# Side-chain swaps in a minibinder against a plasmid stabilization system protein

The target was a plasmid stabilization system protein from an unclassified Pelotomaculum.

Target sequence: MGQKKYEVIISDAALNMLDSHIDFLARVNVNAARRTMDEILDNIESLQFNPERFPSYENRFLTDSHYRKMLSAKRYFIIYEISGNNVFVDYIVDCRQDYDWLIIS

Starting binder sequence: MDPIEYIIELIKEAKSLKFEPSEIHVPIFYILGIAVRAYENGNEDEARAFLERLSESDQLKIIAYYRLKRRNQ

This is the structural model for those sequences.
Amino acid sequence: MGQKKYEVIISDAALNMLDSHIDFLARVNVNAARRTMDEILDNIESLQFNPERFPSYENRFLTDSHYRKMLSAKRYFIIYEISGNNVFVDYIVDCRQDYDWLIIS
Amino acid sequence: MDPIEYIIELIKEAKSLKFEPSEIHVPIFYILGIAVRAYENGNEDEARAFLERLSESDQLKIIAYYRLKRRNQ
Repeated sequence: MGQKKYEVIISDAALNMLDSHIDFLARVNVNAARRTMDEILDNIESLQFNPERFPSYENRFLTDSHYRKMLSAKRYFIIYEISGNNVFVDYIVDCRQDYDWLIIS
Repeated sequence: MDPIEYIIELIKEAKSLKFEPSEIHVPIFYILGIAVRAYENGNEDEARAFLERLSESDQLKIIAYYRLKRRNQ
């Protein structure tokens, strides 16, 4: 039985956030930054299949959002939405930040 | 694998890919464009030398971009 394959599309915002996370981690340990980056990218790639497997994300400031969140590398949430045959990765945030507020800005 | 050697391998794999630097105007992609042009002209050693002038975090960002762009092919 075949699986539906989605096209995974990365927003400019998510790319900029990923760049910032890589910069921060590389200042501490480049090898750790590379491993974290690879895990995040692997997780994003996995959204090509069964992207509905991760829970809906409820933002306290948004009443009608369709976001989902996936924990990646023990520290980051990949915030995405599913539309038709596409998965849009909108944000990549540190799970310890107030990302509800970050996302509405 | 060394990030520079990995980037060189990505450039080799993507030799038929079109780069659209105007879509994302970050200094990293200008530098990557110069390295790709050097490789296409047969100057792999020049491409490698140019990439070695980048910071390690910039090298990682290039790798991330290639992985994400390849996925959309």

All structures and outcomes were computed predictions, and none was confirmed by experiment.

## Binder helix 4 and the target's helical face

The first round paired E56D with R71L, and the binder was predicted to bind more readily than the starting design. Binder R71 had formed a salt bridge with target E45. Leucine gave this up but still lay against E45, reached target V8 and Q48, and made a backbone hydrogen bond to Q48. Neighbouring binder N72 gained contact with target E7 and a hydrogen bond to the V8 backbone, while position 56 stayed on target V30. A compact nonpolar residue may have seated the helix end against the target's strand, although neither swap was tested alone. This design became the reference, the best so far and the basis for further swaps.

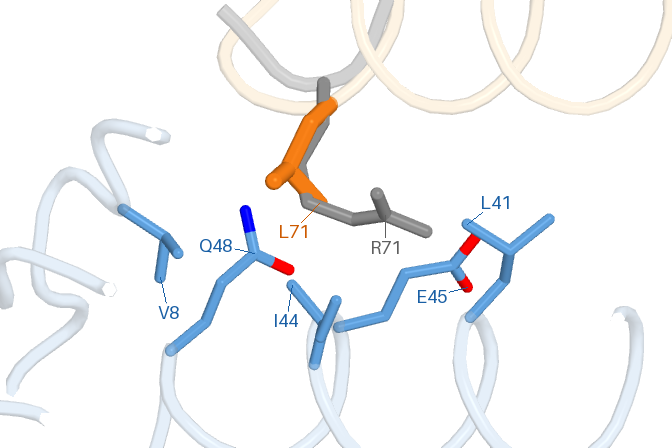
R71L beside target V8, E45 and Q48, with the old side chain gray, the new one orange and target residues blue. These views use one predicted model apiece and draw its polar contacts as dashes; only those that persist from model to model count as bonds in the text.

The L68W swap in round 2 reduced predicted affinity and was dropped. Leucine had rested on the hydrophobic target residues I10, L41 and I44, whereas tryptophan touched I10 and L15. Binder A64 also lost target L41, and binder Y65 lost target L15, suggesting that the bulky ring displaced its neighbours.

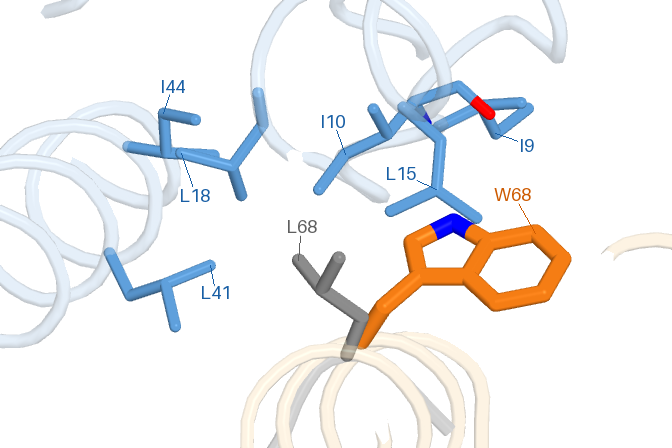
L68W among target I10, L15, L41 and I44.

Set against the reference, the S57N variant of round 3 was modelled to bind more weakly and was discarded. Asparagine kept serine's hydrogen bond to target D23 and added contact with target A26, but binder K61 lost target I22. The site may have had little room for a larger residue.

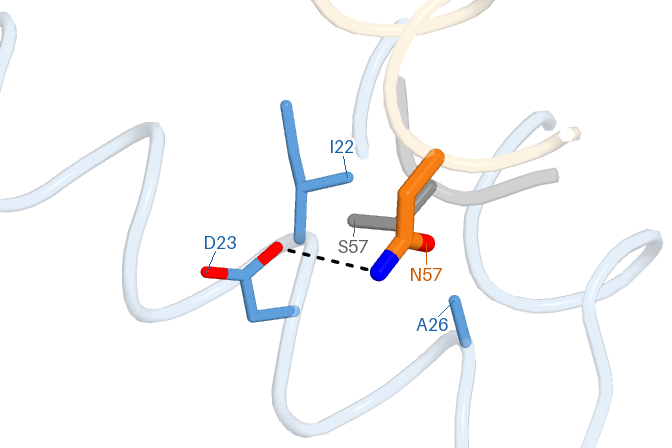
S57N with target I22, D23 and A26.

The predicted consequence of Y65R in round 4 was stronger binding, and the swap was kept. Arginine lay against target L15 as tyrosine had, and turned a hydrogen bond to target D19 into a salt bridge. Its aliphatic stem and positive tip probably suited these adjacent nonpolar and acidic residues, even though binder D58 now approached the like charge of target D23.

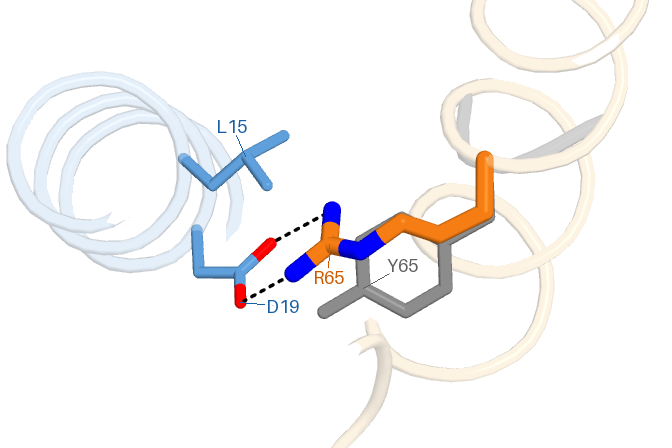
Y65R with target L15 and D19.

Given L60Y, R65T and L71M in round 5, the binder was expected to bind far less readily, and the reference stood. No reliable pose emerged, so the new contacts were unknown. Binder L60 had nestled among target I22, A33, R34 and M37, where tyrosine might not fit, and threonine could not reproduce the salt bridge to target D19. No single swap could be blamed.

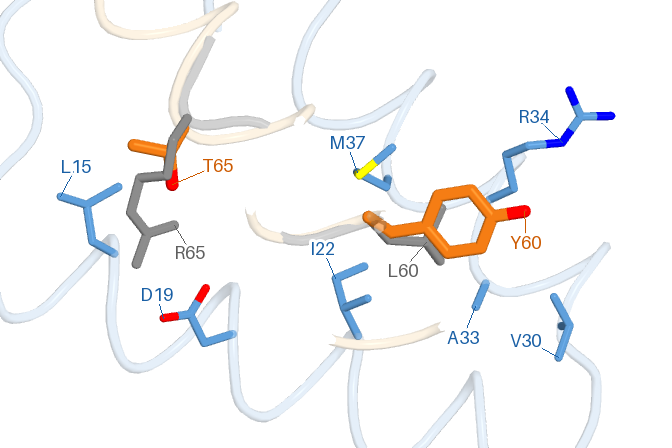
L60Y and R65T with target L15, D19, I22, A33, R34 and M37.

In round 6, R65Q and L68M greatly reduced computed affinity and were rejected. Methionine kept target I10 and L41 and added I44, but glutamine left target L15 and only grazed D19. The lost salt bridge and packing at position 65 seemed the likelier cause.

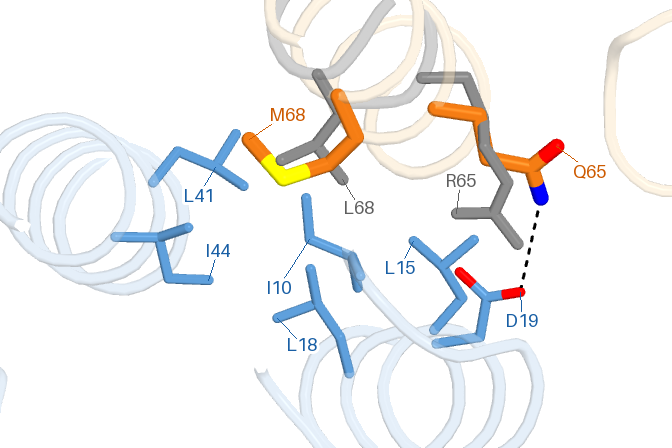
R65Q and L68M with target I10, L15, D19, L41 and I44.

Compared with the reference, the round 7 variant with I63L and L71M was predicted to bind more weakly and was set aside. Binder I63 had rested on target M37, whereas leucine only brushed M37 and R34. Methionine at 71 traded side-chain contact with target Q48 for I44, and binder A64 lost target L41. Looser packing along the middle of the helix was a plausible reason.

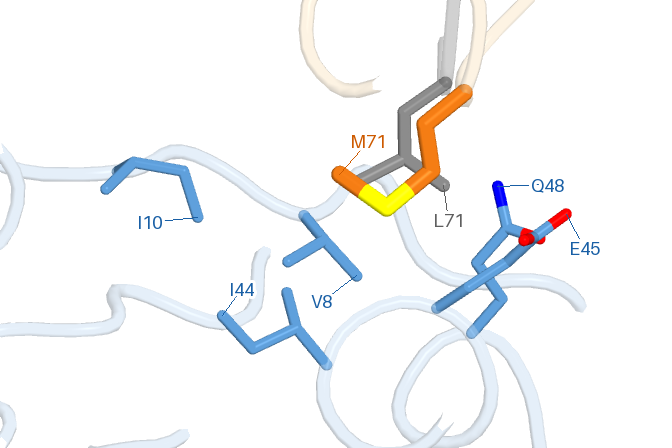
L71M with target V8, I44, E45 and Q48.

Round 8 combined Y6W, A64K and R65H, with much weaker binding as the modelled consequence, and none was kept. Position 6 skimmed target R34 before and after. Lysine at 64 exchanged target L41 for L18 and formed a salt bridge with D19, while histidine at 65 made no lasting contact. Binder L60 lost target I22, and binder K61 lost D19. Pairing with D19 from position 64 apparently could not replace the earlier arrangement, despite new contacts further along the helix.

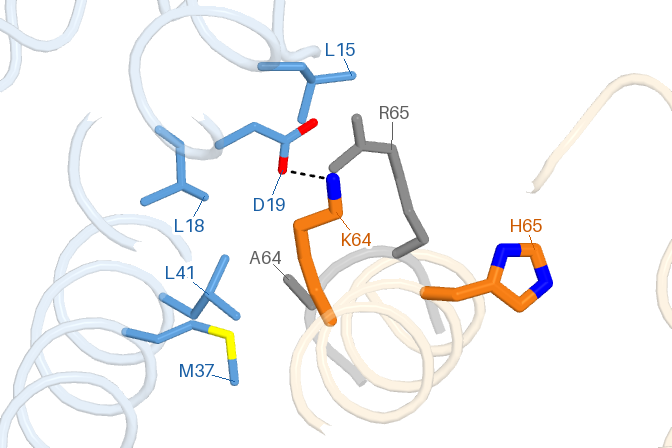
A64K and R65H with target L15, L18, D19, M37 and L41.

## The binder's N-terminus and the ends of helix 4

Carrying M1Y and L71T in round 9, the binder was predicted to bind about as before, so the reference was retained. Binder M1 had made a backbone hydrogen bond to target R34, whereas tyrosine lay against R34 and D38 and hydrogen-bonded to D38. Threonine reproduced leucine's contacts with target V8, E45 and Q48. Position 71 therefore seemed to tolerate another compact residue, unless the two swaps offset each other.

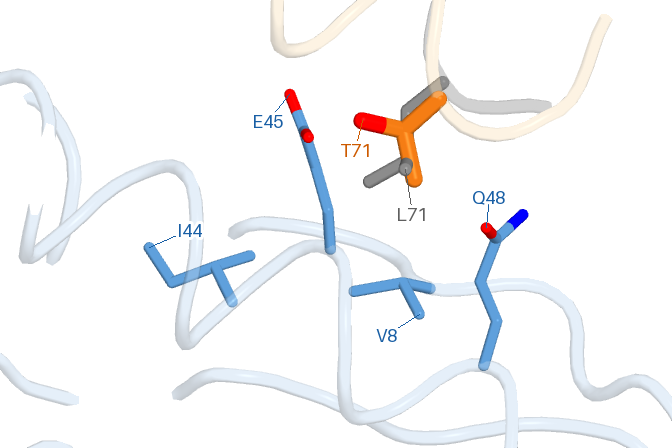
L71T with target V8, I44, E45 and Q48.

The P3T, G33N and S57A swaps of round 10 enhanced predicted affinity and entered the reference. Threonine hydrogen-bonded to target R34, which proline had hardly reached, and binder position 33 had no stable contact either way. Alanine at 57 surrendered the hydrogen bond to target D23 and lightly touched I22, D23 and A26. That bond thus appeared dispensable, although the gain could not be assigned to one swap.

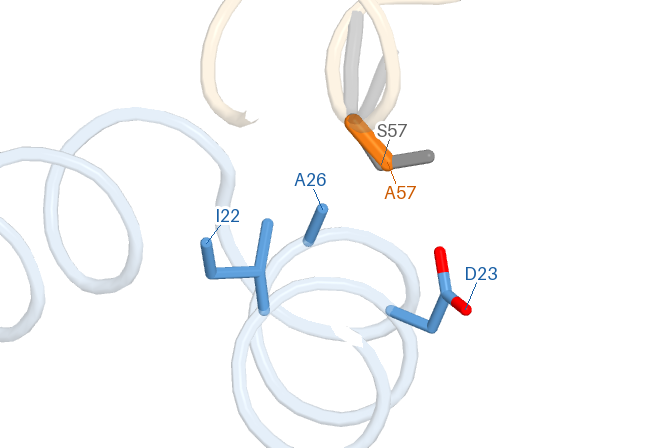
S57A with target I22, D23 and A26.

## The scaffold behind the interface

Relative to the reference, the round 11 variant with I7A, L10V and E40Y was modelled to bind far more weakly and was dropped. None of these binder positions held the target before or after. Binder Y6 gained a hydrogen bond to target D38 and binder A57 settled against target D23, which did not explain the loss. Shrinking two hydrophobic residues in helix 1 may have disturbed the binder's own packing.

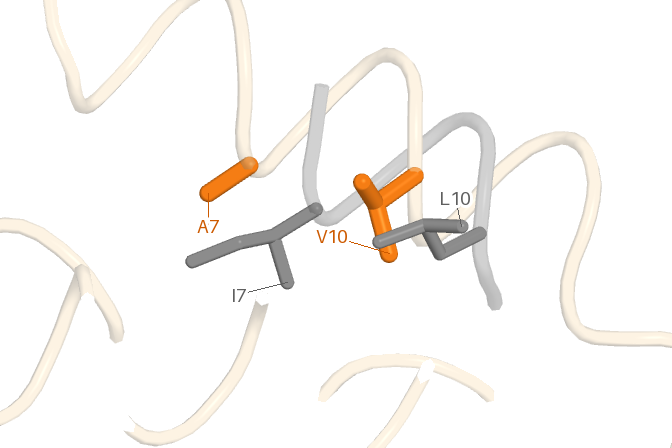
I7A and L10V, with no target residue close enough to draw.

M1Q, A14S and F29L in round 12 resulted in stronger predicted binding and were carried forward. Position 1 lost its backbone hydrogen bond to target R34, and none of the new residues engaged the target consistently. The contacts did not account for the gain.

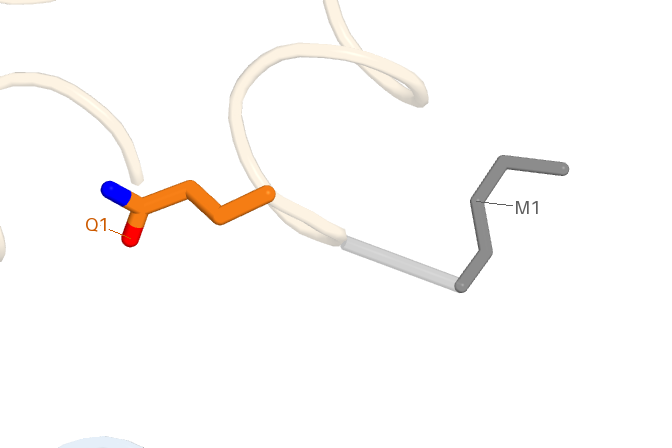
M1Q, with the old binder laid onto the new pose and no target residue within drawing range.

With I7A, L17I and E40Y in round 13, the binder was expected to bind much as before, and the swaps were not adopted. These positions lacked stable target contacts in both designs. The tolerance of I7A and E40Y here cast suspicion on L10V in round 11, though the surrounding sequence differed.

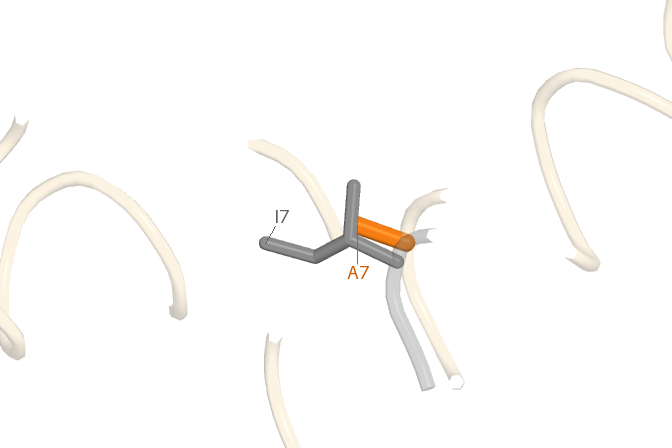
I7A, with no target residue near enough to show.

The Y30E swap in round 14 was roughly neutral for computed affinity and was not kept. Neither side chain at this helix 2 position made a persistent target contact.

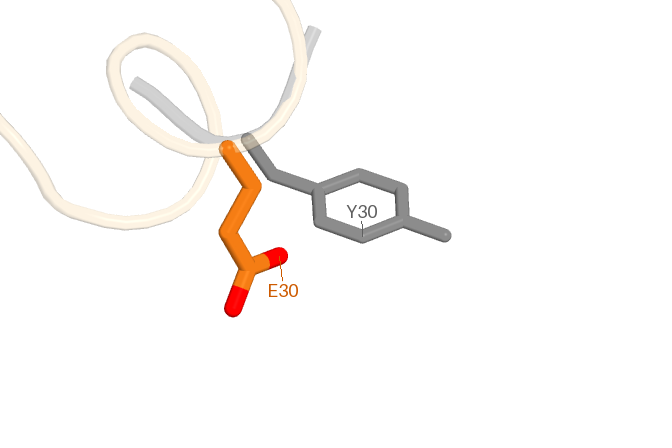
Y30E, with no target residue in range.

Against the reference, the round 15 variant with I7A and I62L was predicted to bind more weakly and was discarded. Neither position engaged the target, so the contacts offered no explanation. Binder I62 lay within helix 4, and its shape may have helped support that helix.

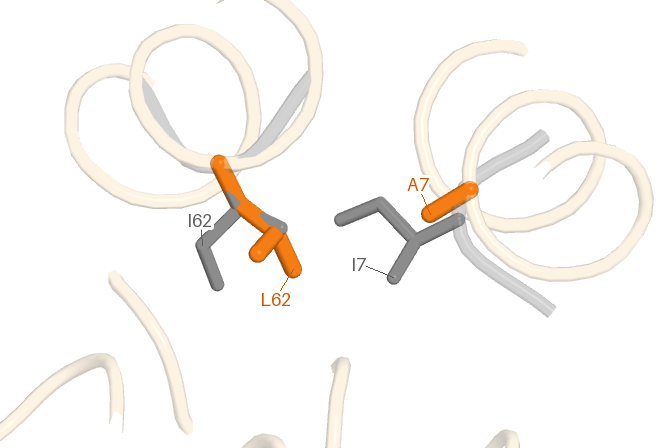
I7A and I62L, with no target residue close enough to appear.

The modelled consequence of R53Q in round 16 was essentially preserved binding, and the reference stood. Neither arginine nor glutamine held the target from this helix 3 site, so its charge seemed unimportant.

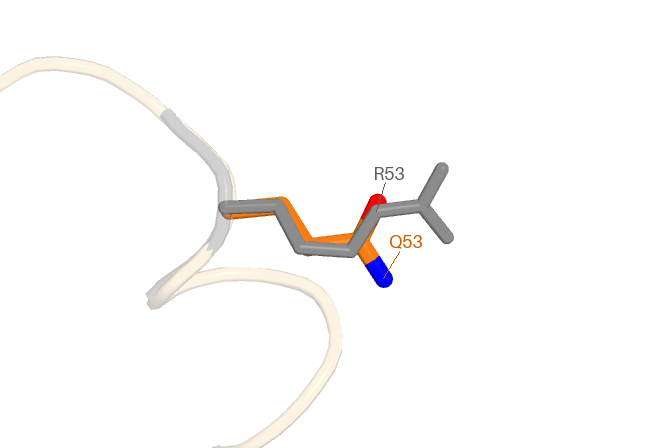
R53Q, with no target residue near enough to draw.

Bearing S22V and E23G in round 17, the binder was predicted to bind less readily, and both swaps were dropped. These binder loop positions had no lasting target contact before or after. A change in the loop's preferred shape was possible, but the contacts gave no reason.

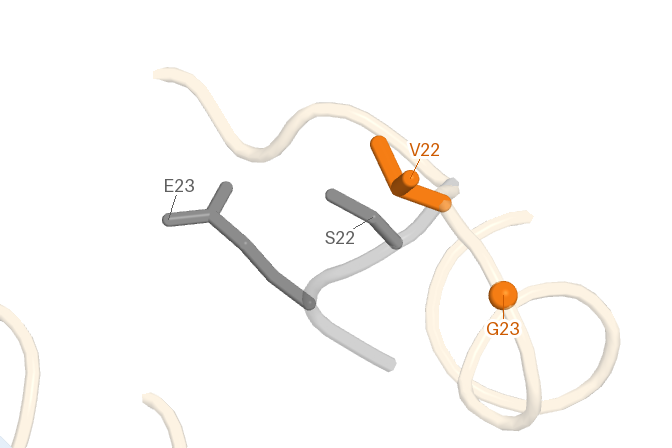
S22V and E23G, with no target residue within drawing range.

## The hydrophobic face of helix 4

In round 18, D56F, A64W and L68I greatly reduced predicted affinity and were rejected. Position 56 stayed on target V30, and position 68 on target I10 and L41. Where alanine had touched only L41, tryptophan also reached target L15, L18, D19 and M37 and hydrogen-bonded to D19. However, binder K61 lost target I22 and binder R65 lost L15. As in round 8, a large residue at 64 may have crowded out its neighbours.

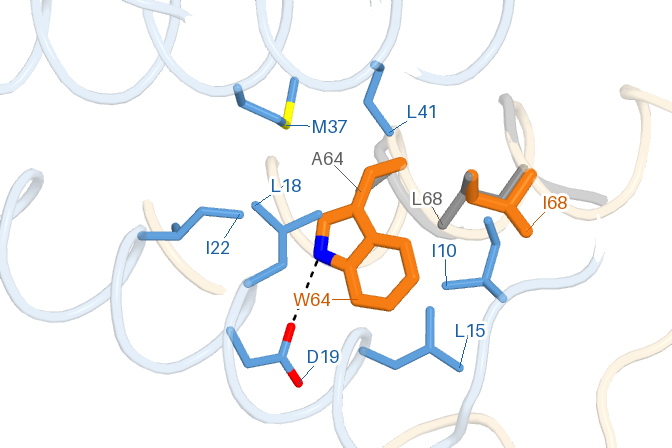
A64W and L68I with target I10, L15, L18, D19, M37 and L41.

## The whole interface

The best design was the reference set in round 12, predicted to bind far better than the start. It carried M1Q, P3T, A14S, F29L, G33N, E56D, S57A, Y65R and R71L.

Final binder sequence: QDTIEYIIELIKESKSLKFEPSEIHVPILYILNIAVRAYENGNEDEARAFLERLSDADQLKIIARYRLKRLNQ

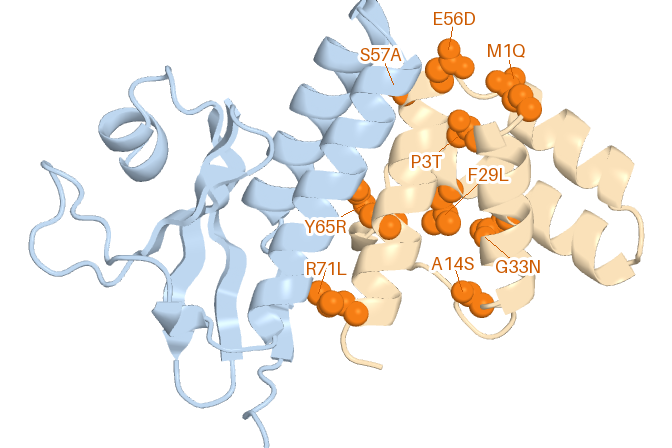
The final complex, with the target pale blue, the binder pale orange and side chains that differ from the start as orange spheres.

The predictions favored an interface carried by binder helix 4, with a stripe of modestly sized aliphatic residues: L60 on target I22, A33, R34 and M37, I63 on M37, A64 on L41, and L68 on I10 and L41. Long positive side chains flanked this stripe and met the target's acids, with binder K61 paired to D23, R65 to D19, and R67 to D38, D42 and E45. Arginine at 65 was the only gain isolated by a single swap, while K61 and R67 were never varied. The favored designs also had a small residue at 57 and a compact, uncharged one at 71, beside the hydrogen bond from binder N72 to the backbone of target V8.

The predictions disfavored tryptophan at 68 and asparagine at 57. Less directly, combined swaps argued against enlarging binder positions 60 or 64, replacing R65, or altering L10, I62, I63 or the loop at 22 and 23. Extra contacts from a larger side chain brought no predicted benefit where neighbouring residues lost their own packing.